Fitting an antibody Fv to a charged surface of ZapA

A helix crowded with opposite charges poses an awkward problem: a side chain that complements one residue may repel its neighbor. This site on the bacterial cell division protein ZapA combined such a helix, with acids flanked by arginines, and a nearby strand bearing both polar and nonpolar groups.

Target sequence: MSDSSMNVHVTIMDKDYQIACPPSEREALHRAAEELDDRMRVIRSSGNVIGLERIAVMTALNLCYELQQTKGHGQNSSKASTEALQRMMEKLGSALSED

Starting Fv: VH: EVQLQESGPSLVKPSQTLSLTCSVTGDSITRGRWSWIRKFPGNKLEYMGYINDEGNTGYHPSLKSRISITRDTSKNQHYLQLSSVTTEDTATYYCANYRLKYWGEGTLVTVSA VL: DIVLTQSPATLSVTPGDSVSLSCRASQSVGEYLHWYQQKSHESPRLLIKYIDIKESGIPSRFSGSGSGTDFTLSINSVETEDFGMYFCQQGKTTLVTFGGGTKLEIK

Here is the predicted structure of the unmutated complex.
Amino acid sequence: MSDSSMNVHVTIMDKDYQIACPPSEREALHRAAEELDDRMRVIRSSGNVIGLERIAVMTALNLCYELQQTKGHGQNSSKASTEALQRMMEKLGSALSED
Amino acid sequence: EVQLQESGPSLVKPSQTLSLTCSVTGDSITRGRWSWIRKFPGNKLEYMGYINDEGNTGYHPSLKSRISITRDTSKNQHYLQLSSVTTEDTATYYCANYRLKYWGEGTLVTVSA
Amino acid sequence: DIVLTQSPATLSVTPGDSVSLSCRASQSVGEYLHWYQQKSHESPRLLIKYIDIKESGIPSRFSGSGSGTDFTLSINSVETEDFGMYFCQQGKTTLVTFGGGTKLEIK
């Protein structure tokens, strides 16, 4: 269907981003940006991850983990698979915070 | 669930320094900008200034010579000092979080001889 | 400095009336215009953020609209718990500013 995109401004970690989206998605975009900003600030406040790029990667990995739990949880998911993923996320977090 | 509580004296004499504490629970004050706002008699709001997650401050231009916002991250508190007060500084003082979504209950400070 | 001018200063209505509160900015604030309600002896409560996005728990009778420099808070069928002060706030600058407020009172 016709795409009448608009430019929406969001602020994430004190930086302004201009993002094209359909008008019907404007509210969802603002809510997502606020959630992302909140999650990134939690990572930054830990003091173990330095730099916007590393903070964003860790935040994205946490989101991907949560997404995998939502999709696979309650069906044929394995506790061993979930625990292995959690351990991998913890090891990667340590590596990203190391200098 | 973030909670903020202002504390300090309710009566201050002219020319003295007004000192207030904001105690924060449910969040770390290192996670963003923390603000002071006041409401004058007559229901006018004034944004006084902030301290951000790096410890840097910004102040309303009319207050720059008299205002100081500081913090103690170990106590999860931030502080307002306003020097050389006059009766025109009588107001209810609020602290608030980064997005001005969570506010303290406010504390009325009266400046009177 | 971005000045926000709210009108009217006082709006006297009967419960059930529908009202519109105006906020005009001295220069464009983009999407960074927010609305607060403050009842007597309470702290300000965020109602609407980014022009028209209702905060969680805000009744459907509240809505926001506008763009650039001209913004409106609408209350369809005012209820008795709605009386109090309403403020607009711009968040475009790091040192934010508030409008002068509109008092919504019972006629």

All structures and outcomes described here came from model predictions, and none from experiment. Numbering runs sequentially along each chain. Binder residues are marked VH or VL, and unmarked residues belong to ZapA.

At the start, VH R99 formed salt bridges with E34, D37 and D38, while VH D53 paired with R41 and R44. VL covered the helix from R26 to E34 and reached the strand around H9.

1. The variant with VH R31T and VL G30Y was superior to the start by the score, and both replacements were kept. In CDR-H1, threonine gave up the arginine's packing on V42 and hydrogen bond to S45. In CDR-L1, tyrosine lay against H9, where glycine had made no lasting contact, and VL E31 and VL Y32 gained strand contacts too. A better fit to the strand may have outweighed the loss on the helix.

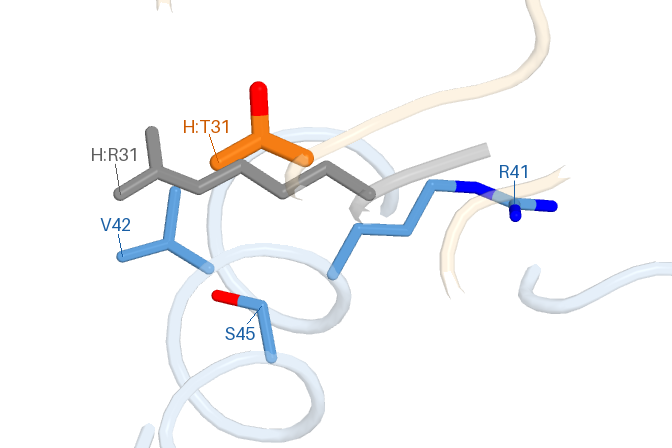
VH R31T is shown near R41, V42 and S45, with the old side chain gray, the new one orange and target residues blue. Here and below, any dashes link polar atoms that lie close in one sampled model; the text follows the consensus of the predictions, so the two can differ.

2. VH T30Y with VL I53F left the score about level and was not kept. The CDR-L2 phenylalanine added R26 to the isoleucine's contacts with E27 and H30. However, VH Y30 found no steady partner and VL E31 lost its packing on H9.

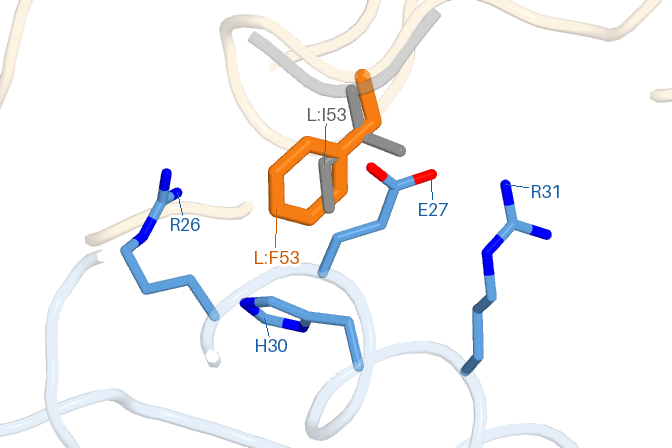
VL I53F is shown with R26, E27, H30 and R31.

3. Combining VH T31S, VH E54G and VL Y30F gave a far inferior variant by the score. The smaller VH residues lost only glancing contacts with R41, S45 and R44, and phenylalanine still rested on H9. These contacts did not explain so large a drop.

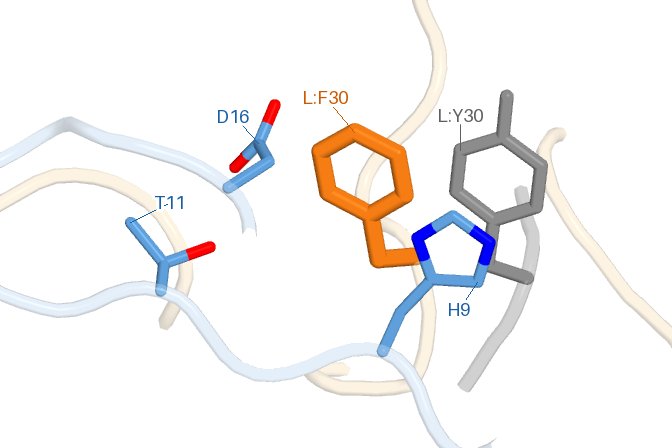
VL Y30F appears beside H9, T11 and D16.

4. By the score, VH D53S with VL D52G and VL I53L was far inferior, and the Fv could not be placed reliably. The two aspartates had paired with arginines at opposite ends of the site, R41 and R44 for VH and R26 for VL. Removing them probably mattered more than the conservative leucine replacement beside E27 and H30.

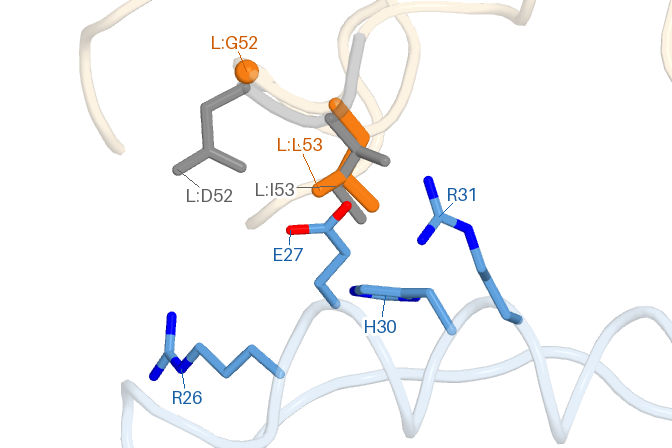
VL I53L and VL D52G are shown near R26, E27 and H30.

5. VL E31Q plus VL Y50D also proved far inferior by the score, with no dependable binding geometry. The glutamate had formed a salt bridge with R26, and the tyrosine had covered H30 and E34 while hydrogen-bonding to the latter. Glutamine removed a complementary charge, and aspartate plausibly introduced repulsion from E34.

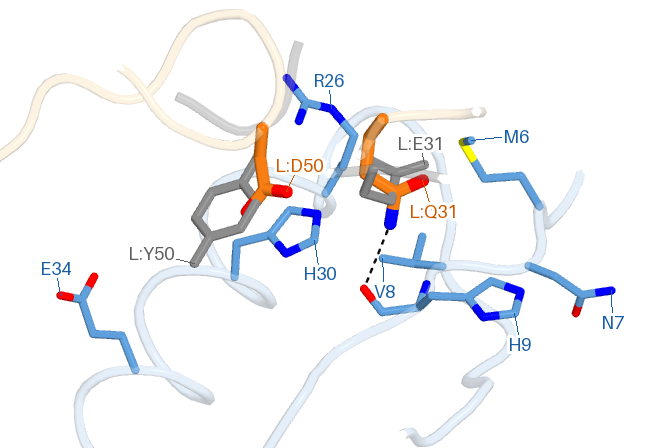
VL E31Q and VL Y50D appear with H9, R26, H30 and E34.

6. VH D53E and VL Y32F together were superior by the score and gave the best design so far. The longer CDR-H2 acid kept both salt bridges, to R41 and R44, and added packing against R41 and S45. Phenylalanine stayed on H9 and V10 but lost the tyrosine's hydrogen bonds to V10, T11 and D16. Those bonds were apparently dispensable, perhaps because exposed polar groups can bond with water instead.

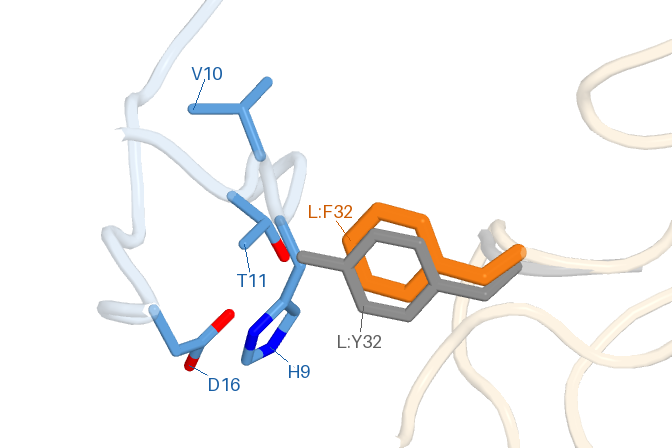
VL Y32F is shown beside H9, V10, T11 and D16.

7. The variant carrying VH T30A, VH E54I and VL G91S was superior by the score, and all three were carried forward. VH A30 lost a backbone hydrogen bond with S45, VH I54 kept the packing on R44 without the salt bridge, and VL S91 remained out of steady contact. Meanwhile VH R33 traded its salt bridge with D14 for one with D37 and settled against R41. That shift may have helped, but no single replacement could be credited.

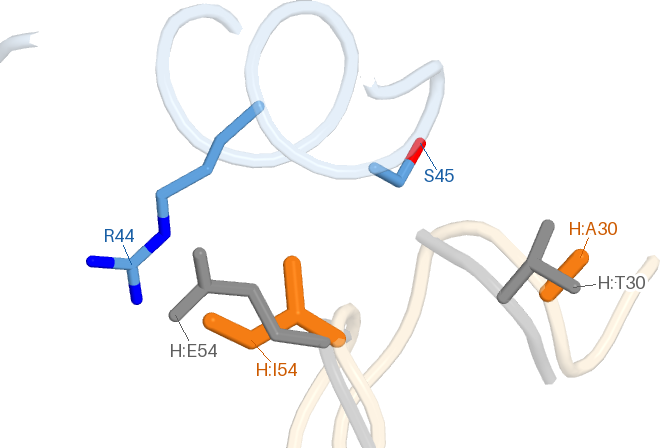
VH E54I and VH T30A appear next to R44 and S45.

8. VH Y98H with VH K101R, both in CDR-H3, roughly tied by the score and was set aside. Histidine reached R41, whereas the tyrosine by then had no steady partner. Neither residue at VH 101 engaged ZapA, and VH R33 returned from D37 to D14, possibly offsetting the new contact.

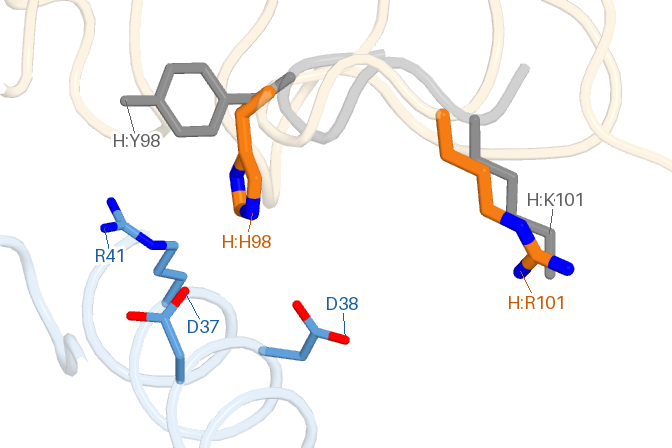
VH Y98H and VH K101R are shown with D37, D38 and R41.

9. Restoring two starting residues through VH T31R and VL Y30G was inferior by the score. Arginine touched V42 just as threonine had, but glycine lost the ring's packing on H9. This pointed to the tyrosine as the useful part of the first variant, although the two positions again changed together.

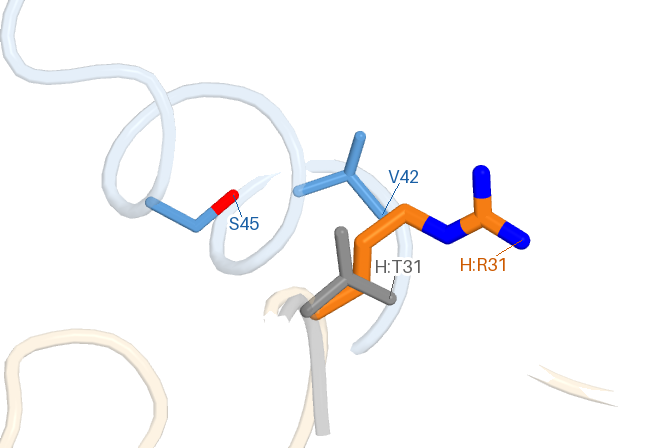
VH T31R appears near V42 and S45.

10. The score rated VH I54F with VL Y30M far inferior. The new residues kept their predecessors' partners, R44 and H9 respectively, so the cause was unclear. Methionine may have fitted the histidine less well than a flat ring, or phenylalanine may have crowded its neighbors, since VH E53 lost S45 and VH R33 lost D37.

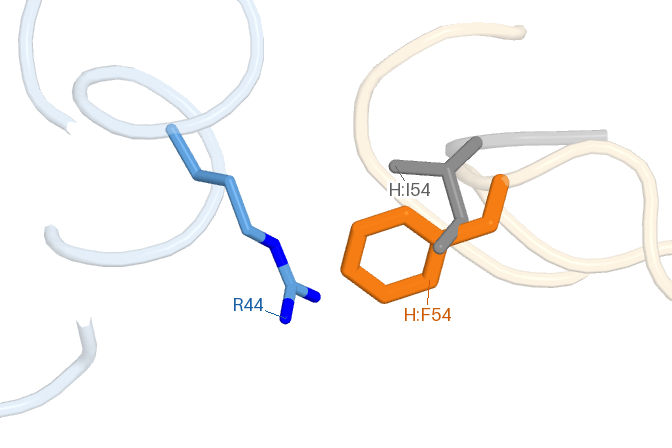
VH I54F is shown at R44, with the old binder laid onto the new pose.

11. With VH E53G and VH R99K, the design was far inferior by the score and had no convincing placement on ZapA. Glycine deleted the acid that had bridged R41 and R44. Lysine preserved a positive charge but lacked the broad guanidinium group of the arginine that had engaged E34, D37 and D38. Either loss could have been responsible.

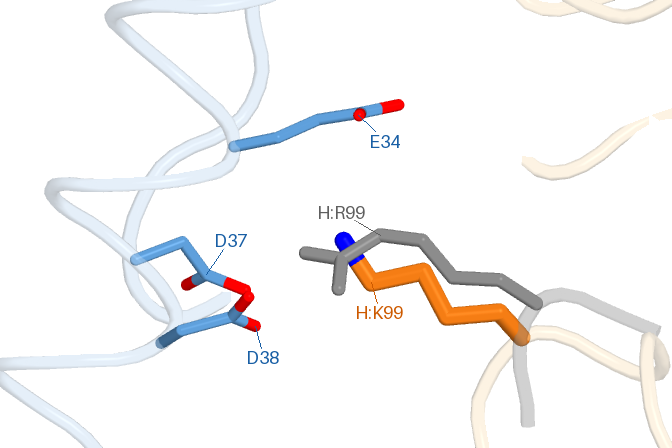
VH R99K appears with E34, D37 and D38.

12. VH G32K, VH N56S and VH Y98H made little difference to the score and were not adopted. VH positions 32 and 56 had no lasting target contact before or after, and the histidine only grazed D37, which suggested that these replacements were peripheral.

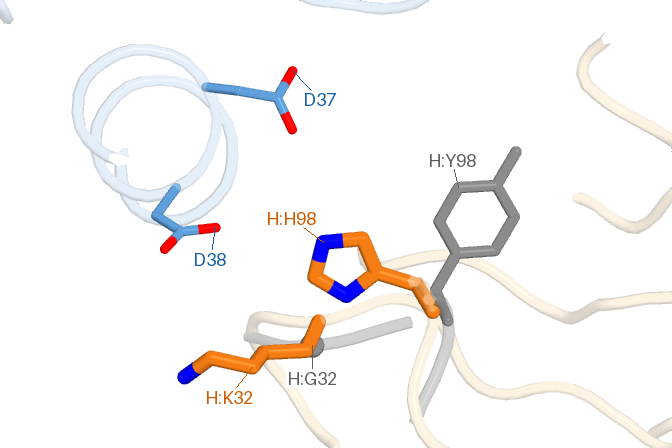
VH Y98H and VH G32K are shown near D37 and D38.

13. The pair VH E53R and VH I54K was far inferior by the score. Salt bridges to R41 and R44 gave way to an arginine pressed close to R44, and lysine lost the isoleucine's packing there. Placing positive charges opposite a positive patch was the likely cause.

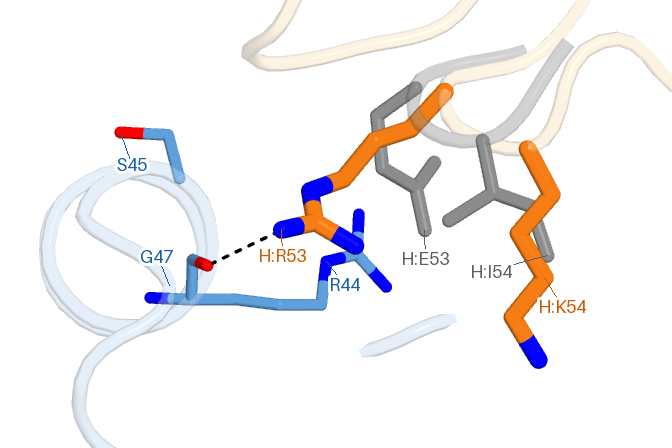
VH E53R and VH I54K appear by R44 and S45, with the old binder overlaid on the new pose.

14. VH N52D with VH Y98H was comparable by the score, so the best design so far stood. Aspartate turned a faint contact with R44 into a salt bridge, and histidine again met R41, but VH R33 let go of D37 and R41. An extra acid may have offered little where VH E53 already paired with R44.

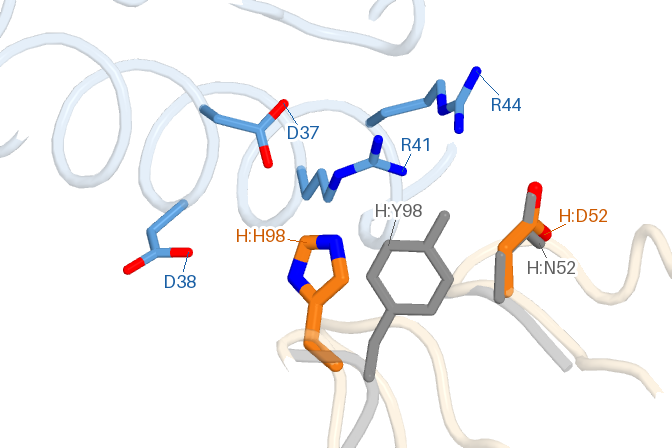
VH Y98H and VH N52D are shown with D37, D38, R41 and R44.

15. VH R33W plus VH N52V came out far inferior by the score. Tryptophan lay against D14 and R41, removing a like-charge encounter with R41 but sacrificing the salt bridges to D37 and D38. Valine, like asparagine, merely brushed R44, so the lost arginine was the likelier explanation.

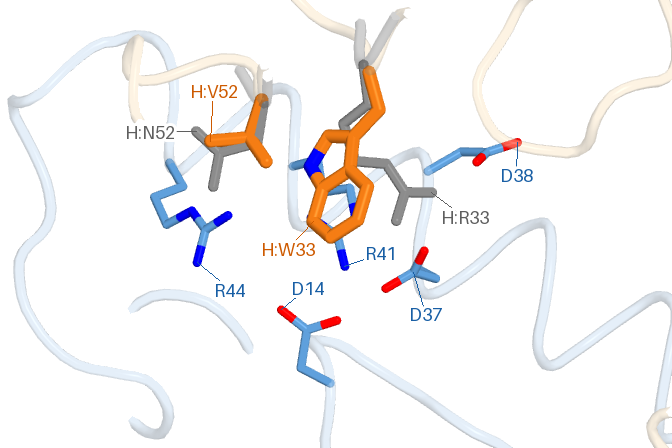
VH R33W and VH N52V appear among D14, D37, D38, R41 and R44.

16. VL E31S with VL I51Y was about equal by the score and was not retained. Serine kept the hydrogen bond to H30 but lost the glutamate's packing and its salt bridge with R26. Tyrosine leaned on R26, which isoleucine had scarcely reached, and may have compensated.

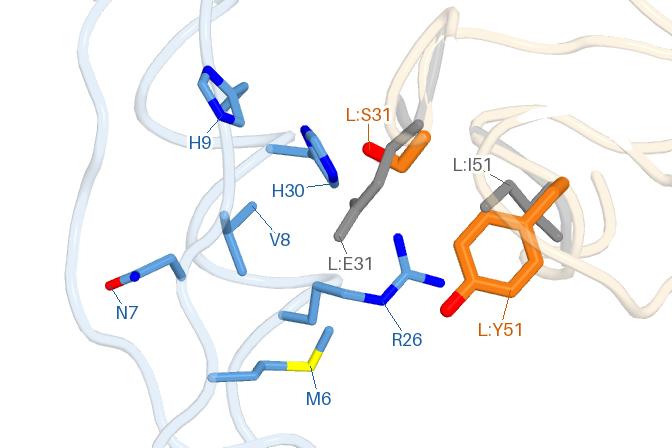
VL E31S and VL I51Y are shown with H9, R26 and H30.

Variant 7 was the best design overall, far superior to the start by the score and with a confidently predicted interface. It carried VH T30A, VH R31T, VH D53E and VH E54I, together with VL G30Y, VL Y32F and VL G91S.

Final Fv: VH: EVQLQESGPSLVKPSQTLSLTCSVTGDSIATGRWSWIRKFPGNKLEYMGYINEIGNTGYHPSLKSRISITRDTSKNQHYLQLSSVTTEDTATYYCANYRLKYWGEGTLVTVSA VL: DIVLTQSPATLSVTPGDSVSLSCRASQSVYEFLHWYQQKSHESPRLLIKYIDIKESGIPSRFSGSGSGTDFTLSINSVETEDFGMYFCQQSKTTLVTFGGGTKLEIK

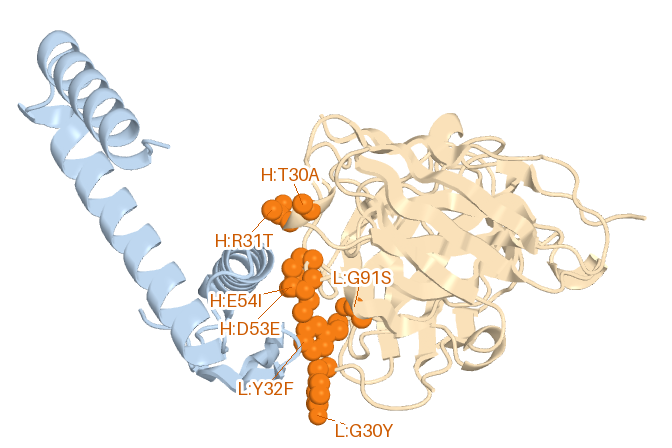
The whole final complex shows ZapA in pale blue and the Fv in pale orange, with side chains that differ from the start as orange spheres.

The predictions favored a binder that answered each charged stretch of the helix with the opposite charge. Arginines at VH 33 and VH 99 faced the acidic middle of E34, D37 and D38, glutamate at VH 53 faced R41 and R44, and aspartate at VL 52 faced R26. Packing completed the favored interface: tyrosine at VL 30 on H9, phenylalanine at VL 32 on H9 and V10, tyrosine at VL 50 on H30 and E34, and isoleucine at VH 54 on R44. Because replacements always came in groups, each of these preferences remained an inference.

The predictions disfavored stripping away those charge pairs, placing positive residues opposite R44, and giving up the tyrosines at VL 30 and VL 50. Extra contacts from VH 52, VH 98 or VL 53 brought no clear gain in the combinations tried.